The target was the small ribosomal subunit protein uS7cz/uS7cy from Coffea arabica.

Target sequence: MSRRGAAEEKTAKSDPIYRNRLVNMLVNRILKHGKKSLAYQIIYRAVKKIQQKTETNPLSVLRQAIRGVTPDITVKARRVGGSTHQVPIEIGSTQGKALAIRWLLAASRKRPGRNMAFKLSSELVDAAKGSGDAIRKKEETHRMAEANRAFAHFR

Starting minibinder sequence: GKEELKEIARELKRRAEDYAAQHGGKDRKIAEKIVRLADAVINEDLSEEEMRDKVEEANLLLKALLQ

Modelled complex:
Amino acid sequence: MSRRGAAEEKTAKSDPIYRNRLVNMLVNRILKHGKKSLAYQIIYRAVKKIQQKTETNPLSVLRQAIRGVTPDITVKARRVGGSTHQVPIEIGSTQGKALAIRWLLAASRKRPGRNMAFKLSSELVDAAKGSGDAIRKKEETHRMAEANRAFAHFR
Amino acid sequence: GKEELKEIARELKRRAEDYAAQHGGKDRKIAEKIVRLADAVINEDLSEEEMRDKVEEANLLLKALLQ
Repeated sequence: MSRRGAAEEKTAKSDPIYRNRLVNMLVNRILKHGKKSLAYQIIYRAVKKIQQKTETNPLSVLRQAIRGVTPDITVKARRVGGSTHQVPIEIGSTQGKALAIRWLLAASRKRPGRNMAFKLSSELVDAAKGSGDAIRKKEETHRMAEANRAFAHFR
Repeated sequence: GKEELKEIARELKRRAEDYAAQHGGKDRKIAEKIVRLADAVINEDLSEEEMRDKVEEANLLLKALLQ
């Protein structure tokens, strides 16, 4: 699309009124600064692959994957009595979803193959079922938070 | 509201039907699903939340086809 063509596309119709927040969160994190067009392409191709694989609502798969990977507690390094300890920090829903998306994308990138849309669709489908590397990262984070529960009040 | 969601669904249906007429295979099947989602919004007695969910799914799938 040329820089001058953007206004003309507005005359074609009524636009859908809903932007999918979860798609936008993925787009903003999947590629480096300045590559949003490619990021959208990858995300929408992954959506199409999810539809083909599951024959269900791809938004349900996205929601289930993100919900399953979303932590409600993490650990952060803090100085306690002159030493550095991993301190459990409770996190809100918005911060938790941001972590979940980061972990889903990192897990996707680690999958074998070159096709990022295929890798992302596979990780999302697995995460929606409770499996995959992103789920394991969430579980590990929760185990570490529990192991350091004694330091929770130093957060 | 509900009438705005129906208007959006009618446009999604029109675009999906145009797409299905020009494409085959798996892409046409997705376009046909979009038509079914839109028809549910237009014709069935759904809650506004149910209508929004179907419109959101249909729109996502249409954007995926047009990439």

Every structure and binding outcome here was a computed prediction, not a measurement.

## Design 1: L61W

The predicted effect of L61W on binding was strongly unfavorable, so the starting sequence remained the baseline. Leu61, in the binder's third helix, had rested against target Gln51 and Pro58. With tryptophan there, no reliable complex emerged, suggesting that the site lacked room for a broad aromatic ring.

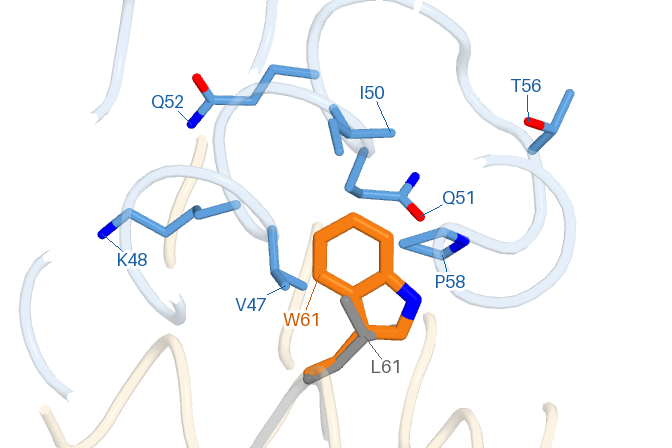
L61W overlaid on the baseline pose near target Gln51 and Pro58, with the old side chain gray, the new one orange and target residues blue. In every panel, a dashed line is a polar contact in that particular model; the text counts only contacts that most of the models share.

## Design 2: E11I+N59E

E11I+N59E, compared with the baseline, was predicted to reduce affinity and was dropped. Binder position 11, in the first helix, made no lasting target contact before or after. In the third helix, Asn59 had leaned on target Pro16, which glutamate only grazed. That loss may have contributed, though neither mutation was tested alone.

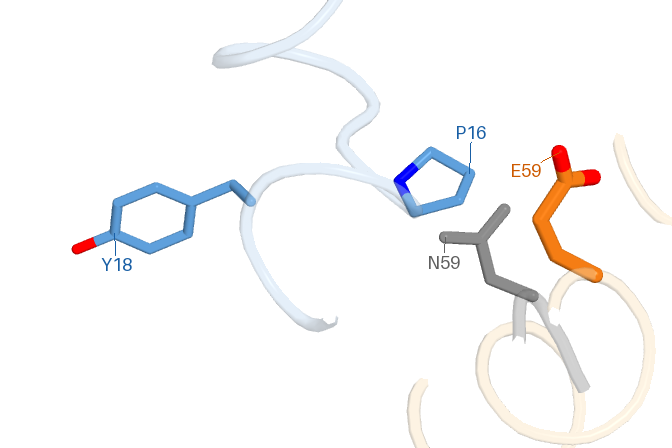
N59E beside target Pro16 and Tyr18.

## Design 3: E56L+E57Q

The binder was altered by E56L+E57Q. Its predicted grip loosened sharply, leaving no dependable pose, and the baseline stood. In the third helix, Glu56 had hydrogen-bonded to target Asn20, touched target Leu59 and formed a salt bridge with target Arg63, while Glu57 lay against target Asn57 and Pro58. Leucine's side chain can supply neither polar interaction, a plausible part of the cost.

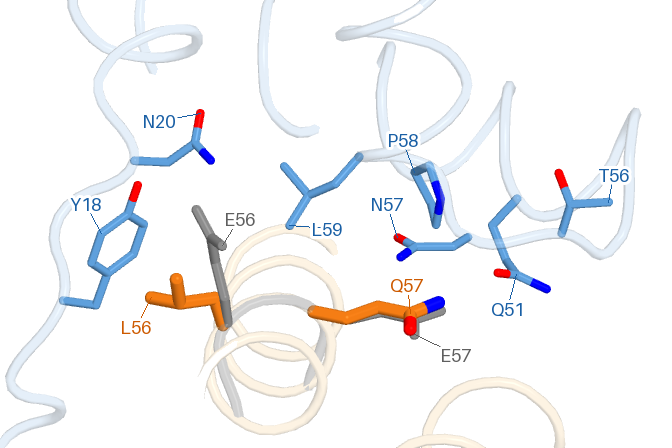
E56L+E57Q overlaid on the baseline pose near target Asn20, Asn57, Pro58 and Leu59.

## Design 4: E4W+I30H+E57S

E4W+I30H+E57S left a far weaker predicted binder, which could not be placed reliably and was discarded. Binder Glu4 had no steady partner, but Ile30, in the second helix, had met target Lys48 and Gln51. Putting a polar ring there and shortening binder Glu57 could each have disturbed packing.

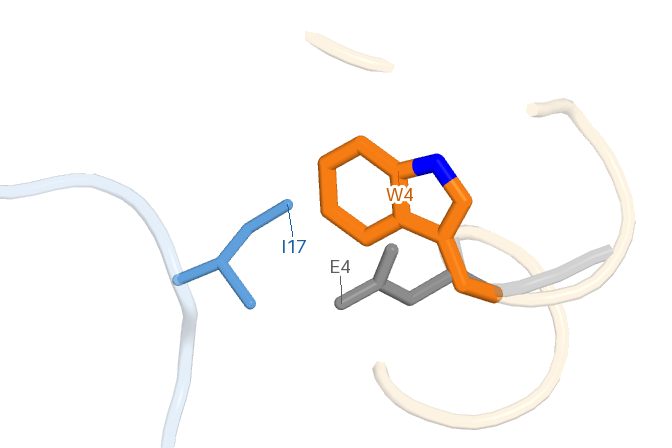
E4W overlaid on the baseline pose near target Ile17.

## Design 5: A64L

For A64L, the computed verdict was strongly destabilizing for binding, and alanine stayed. Binder Ala64, late in the third helix, had nestled against Tyr44, Val47 and Lys48 on a target helix. Leucine gave no trustworthy pose, probably because it was too large for this close approach between helices.

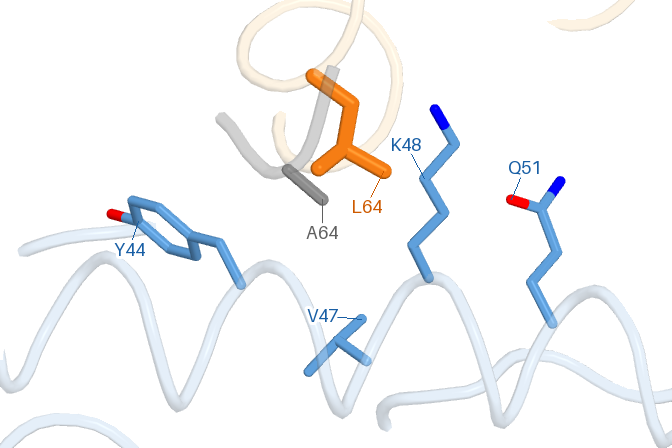
A64L beside target Tyr44, Val47 and Lys48.

## Design 6: K26W+E56F

K26W+E56F had a very unfavorable predicted effect on binding and was rejected. Lys26, in the binder's second helix, had touched target Gln52. No reliable complex showed what the new rings did, but phenylalanine could not reproduce binder Glu56's bonds to target Asn20 and Arg63, again suggesting that the acid mattered.

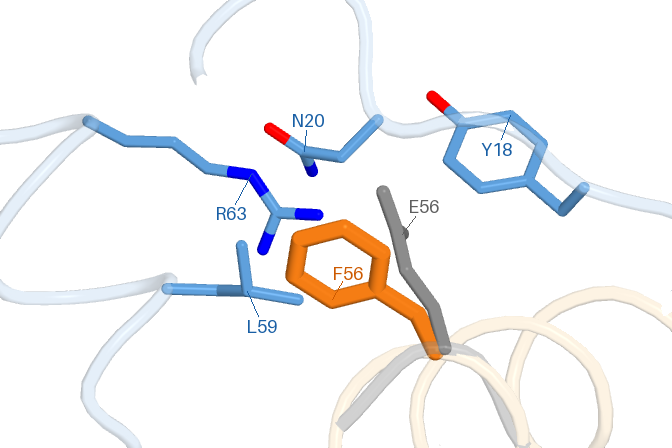
E56F overlaid on the baseline pose near target Asn20, Leu59 and Arg63.

## Design 7: K63M+A64V

K63M+A64V was predicted to enhance affinity and became the baseline. Binder Met63 kept lysine's contact with target Tyr44 and also reached target Arg19. Binder Val64 met the same target residues as alanine: Tyr44, Val47 and Lys48. Uncharged methionine may have suited a ring and an arginine better than positive lysine, although the gain could not be assigned to either mutation.

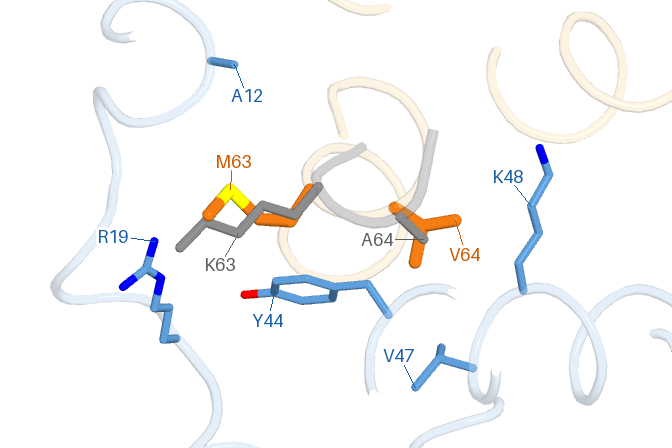
K63M+A64V beside target Arg19, Tyr44, Val47 and Lys48.

## Design 8: Q67W

The new baseline was altered by Q67W. Its modelled hold on the target slackened greatly, and the design was set aside. Gln67, the binder's last residue, had touched target Tyr44 from a loop. The variant had no dependable pose, and the contacts did not explain why.

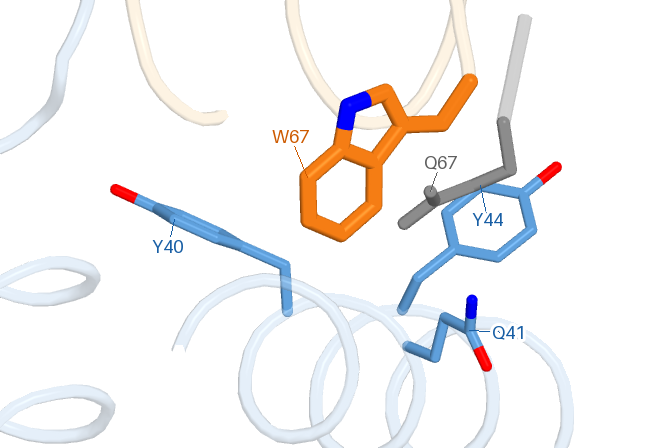
Q67W beside target Tyr40, Gln41 and Tyr44.

## Design 9: I30V+L61Y

I30V+L61Y made the binder much weaker in the prediction and was not kept. Binder Ile30 had rested on target Lys48, and binder Leu61 on target Gln51. The variant could not be positioned with confidence. As with L61W, an aromatic ring may have crowded the interface, though trimming Ile30 could also have hurt.

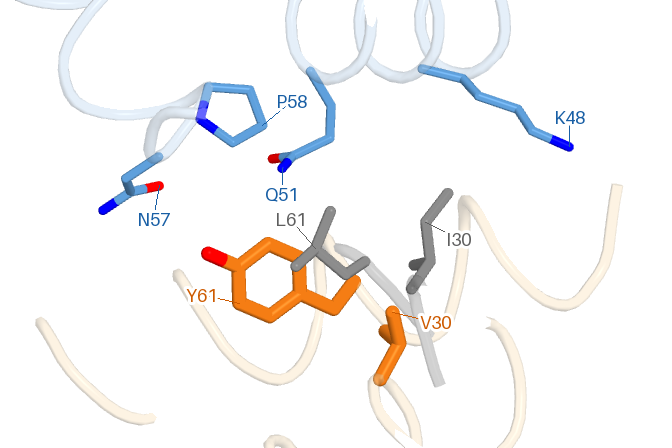
I30V+L61Y beside target Lys48, Gln51 and Pro58.

## Design 10: I30K+D53N

The computed verdict on I30K+D53N was severely destabilizing for binding, so the baseline held. No credible pose was found. The pair put a positive charge where binder Ile30 had met target Lys48 and neutralized binder Asp53, which had formed a salt bridge with target Arg63. Both changes plausibly worsened the match to these basic residues.

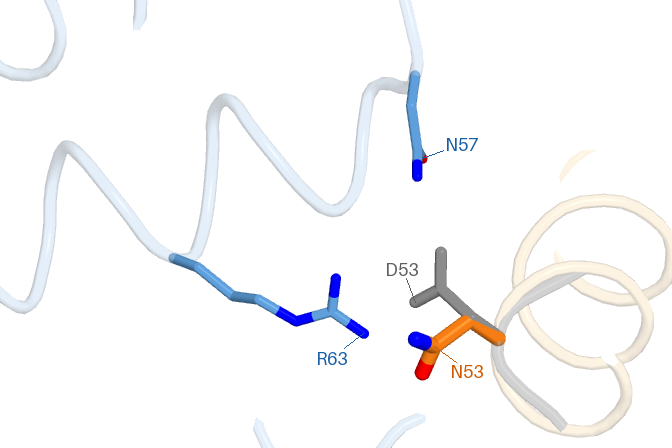
D53N overlaid on the baseline pose near target Asn57 and Arg63.

## Design 11: I8R+V64A+Q67W

The predicted effect of I8R+V64A+Q67W on binding was favorable, and all three were carried forward. In the binder's first helix, Arg8 reached target Ile17, whereas isoleucine had no steady contact. Binder Ala64 kept target Tyr44 and Val47 but lost Lys48. Binder Trp67 extended beyond target Tyr44 to Lys13, Ser37 and Tyr40. Elsewhere, binder Leu61 regained target Pro58, and binder Met63 gained target Tyr18.

Q67W alone had fared badly, so its effect appeared to depend on context. Perhaps the smaller residue at 64 let the ring settle, or Arg8 steadied the pose; no design separated these possibilities.

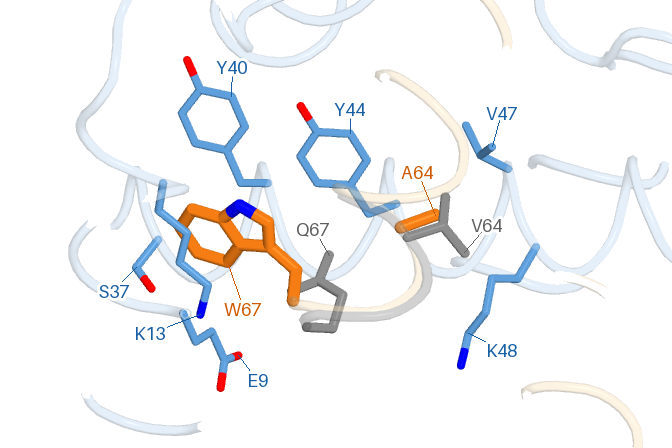
V64A+Q67W beside target Lys13, Ser37, Tyr40, Tyr44 and Val47.

## Design 12: E57Y

E57Y, compared with that baseline, was predicted to enhance affinity and was adopted. Like glutamate, binder Tyr57 lay against target Asn57 and Pro58, but it also packed against target Gln51 and hydrogen-bonded to both Gln51 and the Asn57 backbone. A ring bearing a hydroxyl probably suited this partly polar surface.

Binder Glu56 regained target Asn20 and Leu59. Meanwhile, binder Lys33 lost its hydrogen bonds to target Gln51 and the Thr56 backbone, and binder Asp53 lost its salt bridge. A single mutation had thus reorganized its neighbors' contacts too.

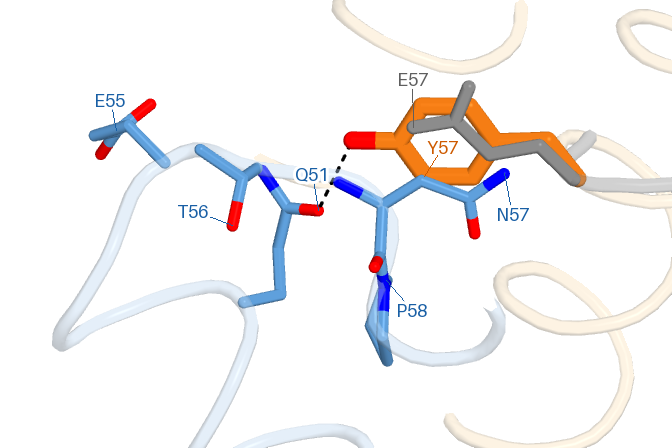
E57Y beside target Gln51, Thr56, Asn57 and Pro58.

## Design 13: D27E+E56G+Y57K

The binder next received D27E+E56G+Y57K. Its predicted grip weakened drastically, with no reliable pose, and the mutations were dropped. Glycine removed binder Glu56's side chain and may have destabilized the helix, while lysine removed the Tyr57 ring. Lengthening binder Asp27 might also have strained its salt bridge with target Lys48.

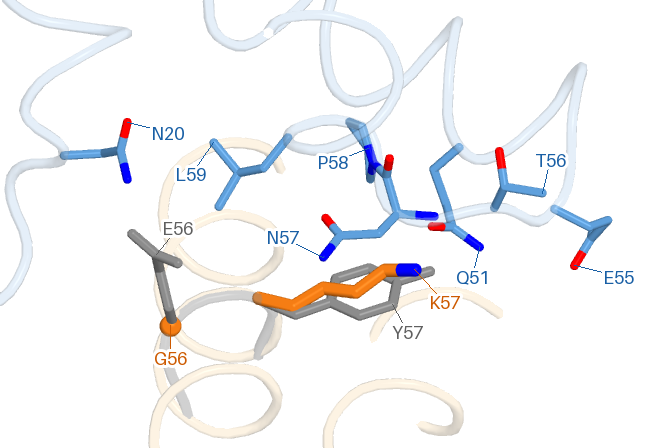
E56G+Y57K overlaid on the baseline pose near target Asn20, Gln51, Asn57 and Pro58.

## Design 14: K26R+L61Y

K26R+L61Y left a far poorer predicted binder, and the baseline stayed. Binder Lys26 had touched target Gln52, and binder Leu61 had met target Gln51 and Pro58; the variant's placement was uncertain. Arginine's share was unknown, but every design with an aromatic residue at 61 had fared badly, consistent with a tight space.

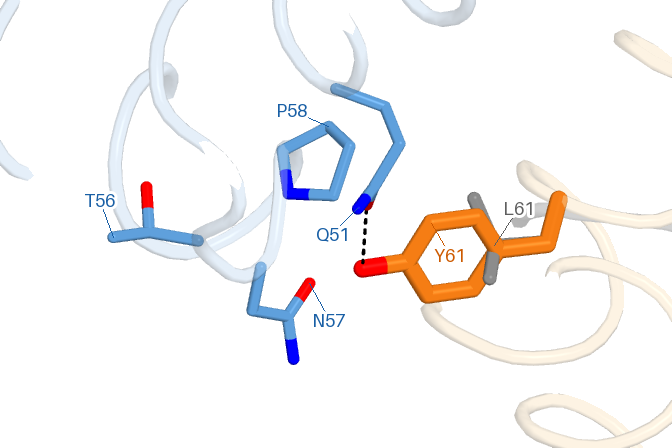
L61Y beside target Gln51, Asn57 and Pro58.

## Design 15: A64M

For A64M, the prediction was strongly destabilizing for binding, so alanine was retained. Binder Met64 kept target Val47 but exchanged Tyr44 for Lys48. Hydrogen bonds appeared from binder Arg8 and Arg15 to the target backbone, and from the binder's Leu66 backbone to target Lys13. However, binder Lys26, Ile30 and Tyr57 lost their packing against target Gln52, Lys48 and Gln51, respectively. The longer side chain may have pried that patch apart.

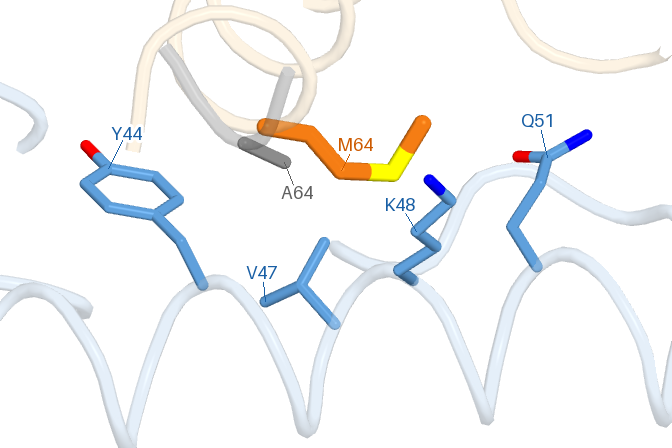
A64M beside target Tyr44, Val47, Lys48 and Gln51.

## Design 16: Y57E+N59K+M63A

Y57E+N59K+M63A had an unfavorable predicted effect on binding and was not adopted. Binder Glu57 still touched target Asn57 and Pro58 but lacked tyrosine's hydrogen bonds and Gln51 packing. Binder Lys59, like the baseline's asparagine, met target Tyr18, while binder Ala63 kept target Tyr18 and Tyr44 and added Ile17. The pose shifted: binder Lys33 recovered its hydrogen bonds, but binder Glu56 lost target Asn20, Leu59 and Arg63, probably a poor exchange.

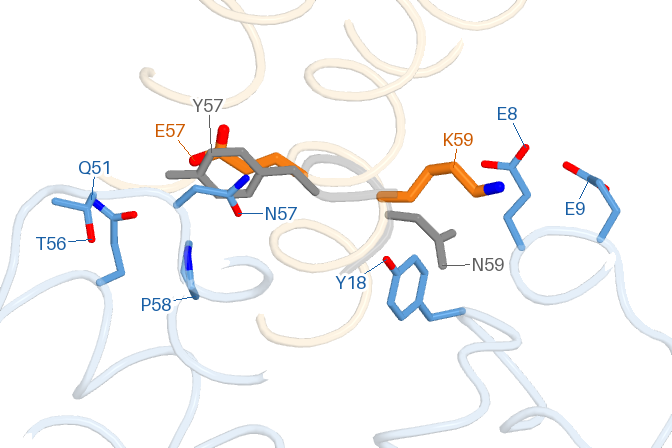
Y57E+N59K beside target Tyr18, Gln51, Asn57 and Pro58.

## Design 17: R15K+Y57E+N59K

R15K+Y57E+N59K was predicted to reduce affinity, leaving the baseline unchanged. Binder position 15 had no steady contact either way, and binder Lys59 added a hydrogen bond to the target's Ile17 backbone. The pose moved again, restoring the polar contacts of binder Lys33 and Asp53 while those of Glu56 and the former Tyr57 disappeared. Since Met63 was intact this time, the shared Y57E+N59K pair seemed the likelier cause.

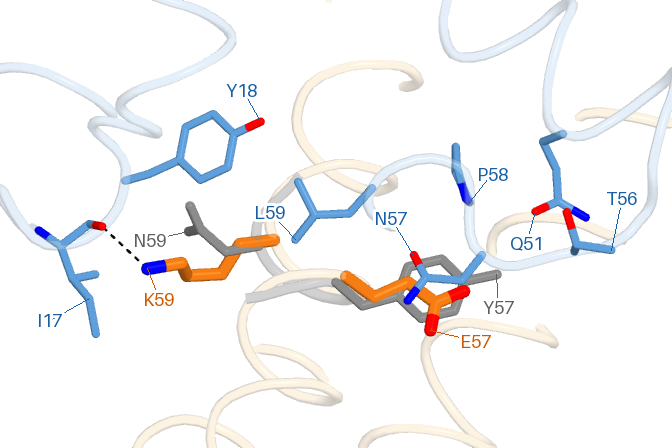
Y57E+N59K beside target Ile17, Tyr18, Gln51 and Pro58.

## Design 18: D27Y+Y57T

The binder was altered by D27Y+Y57T. Its predicted hold loosened greatly, no convincing pose remained, and the design was rejected. Tyrosine lacked the charge for binder Asp27's salt bridge with target Lys48, and threonine was probably too short to span target Gln51, Asn57 and Pro58. Either loss could have mattered.

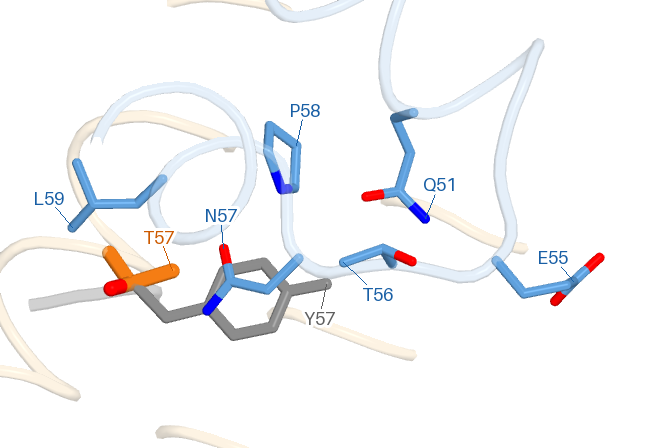
Y57T overlaid on the baseline pose near target Gln51, Asn57 and Pro58.

## What the predictions favored

Design 12 was the best overall, with a confidently modelled interface and far better predicted binding than the start. It carried I8R+E57Y+K63M+Q67W.

Final sequence: GKEELKERARELKRRAEDYAAQHGGKDRKIAEKIVRLADAVINEDLSEEEMRDKVEYANLLLMALLW

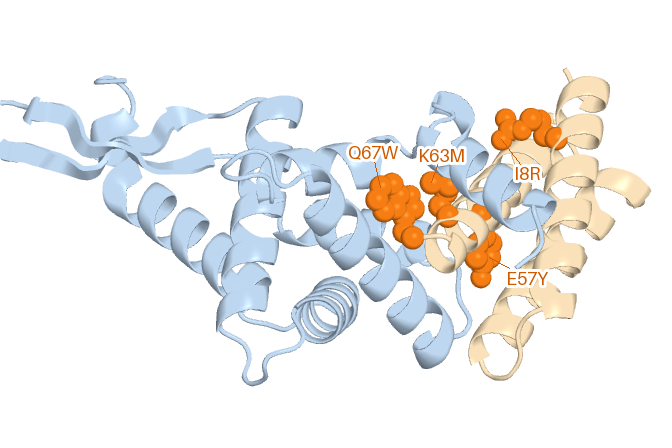
The final complex, with the target pale blue, the binder pale orange and side chains that differ from the start as orange spheres.

The predictions favored an interface carried by the binder's third helix. Binder Leu60, never mutated, lay against target Tyr44, Val47, Pro58 and Leu59, flanked by the binder's aliphatic Leu61 and a small residue at 64: alanine, or valine in one setting. Around this nonpolar center, they favored binder Tyr57 for both packing and hydrogen bonding, and acids at binder positions 27 and 56 facing target Lys48 and Arg63. Nonpolar Ile30 also seemed worth keeping, though it and both acids were only changed alongside other residues. Binder Arg8, Met63 and Trp67 widened the interface, but appeared in improved designs only in combination.

The predictions argued against aromatic rings at binder position 61, leucine or methionine at 64, Trp67 added alone to the Val64 design, and combinations that removed the two acids or Tyr57.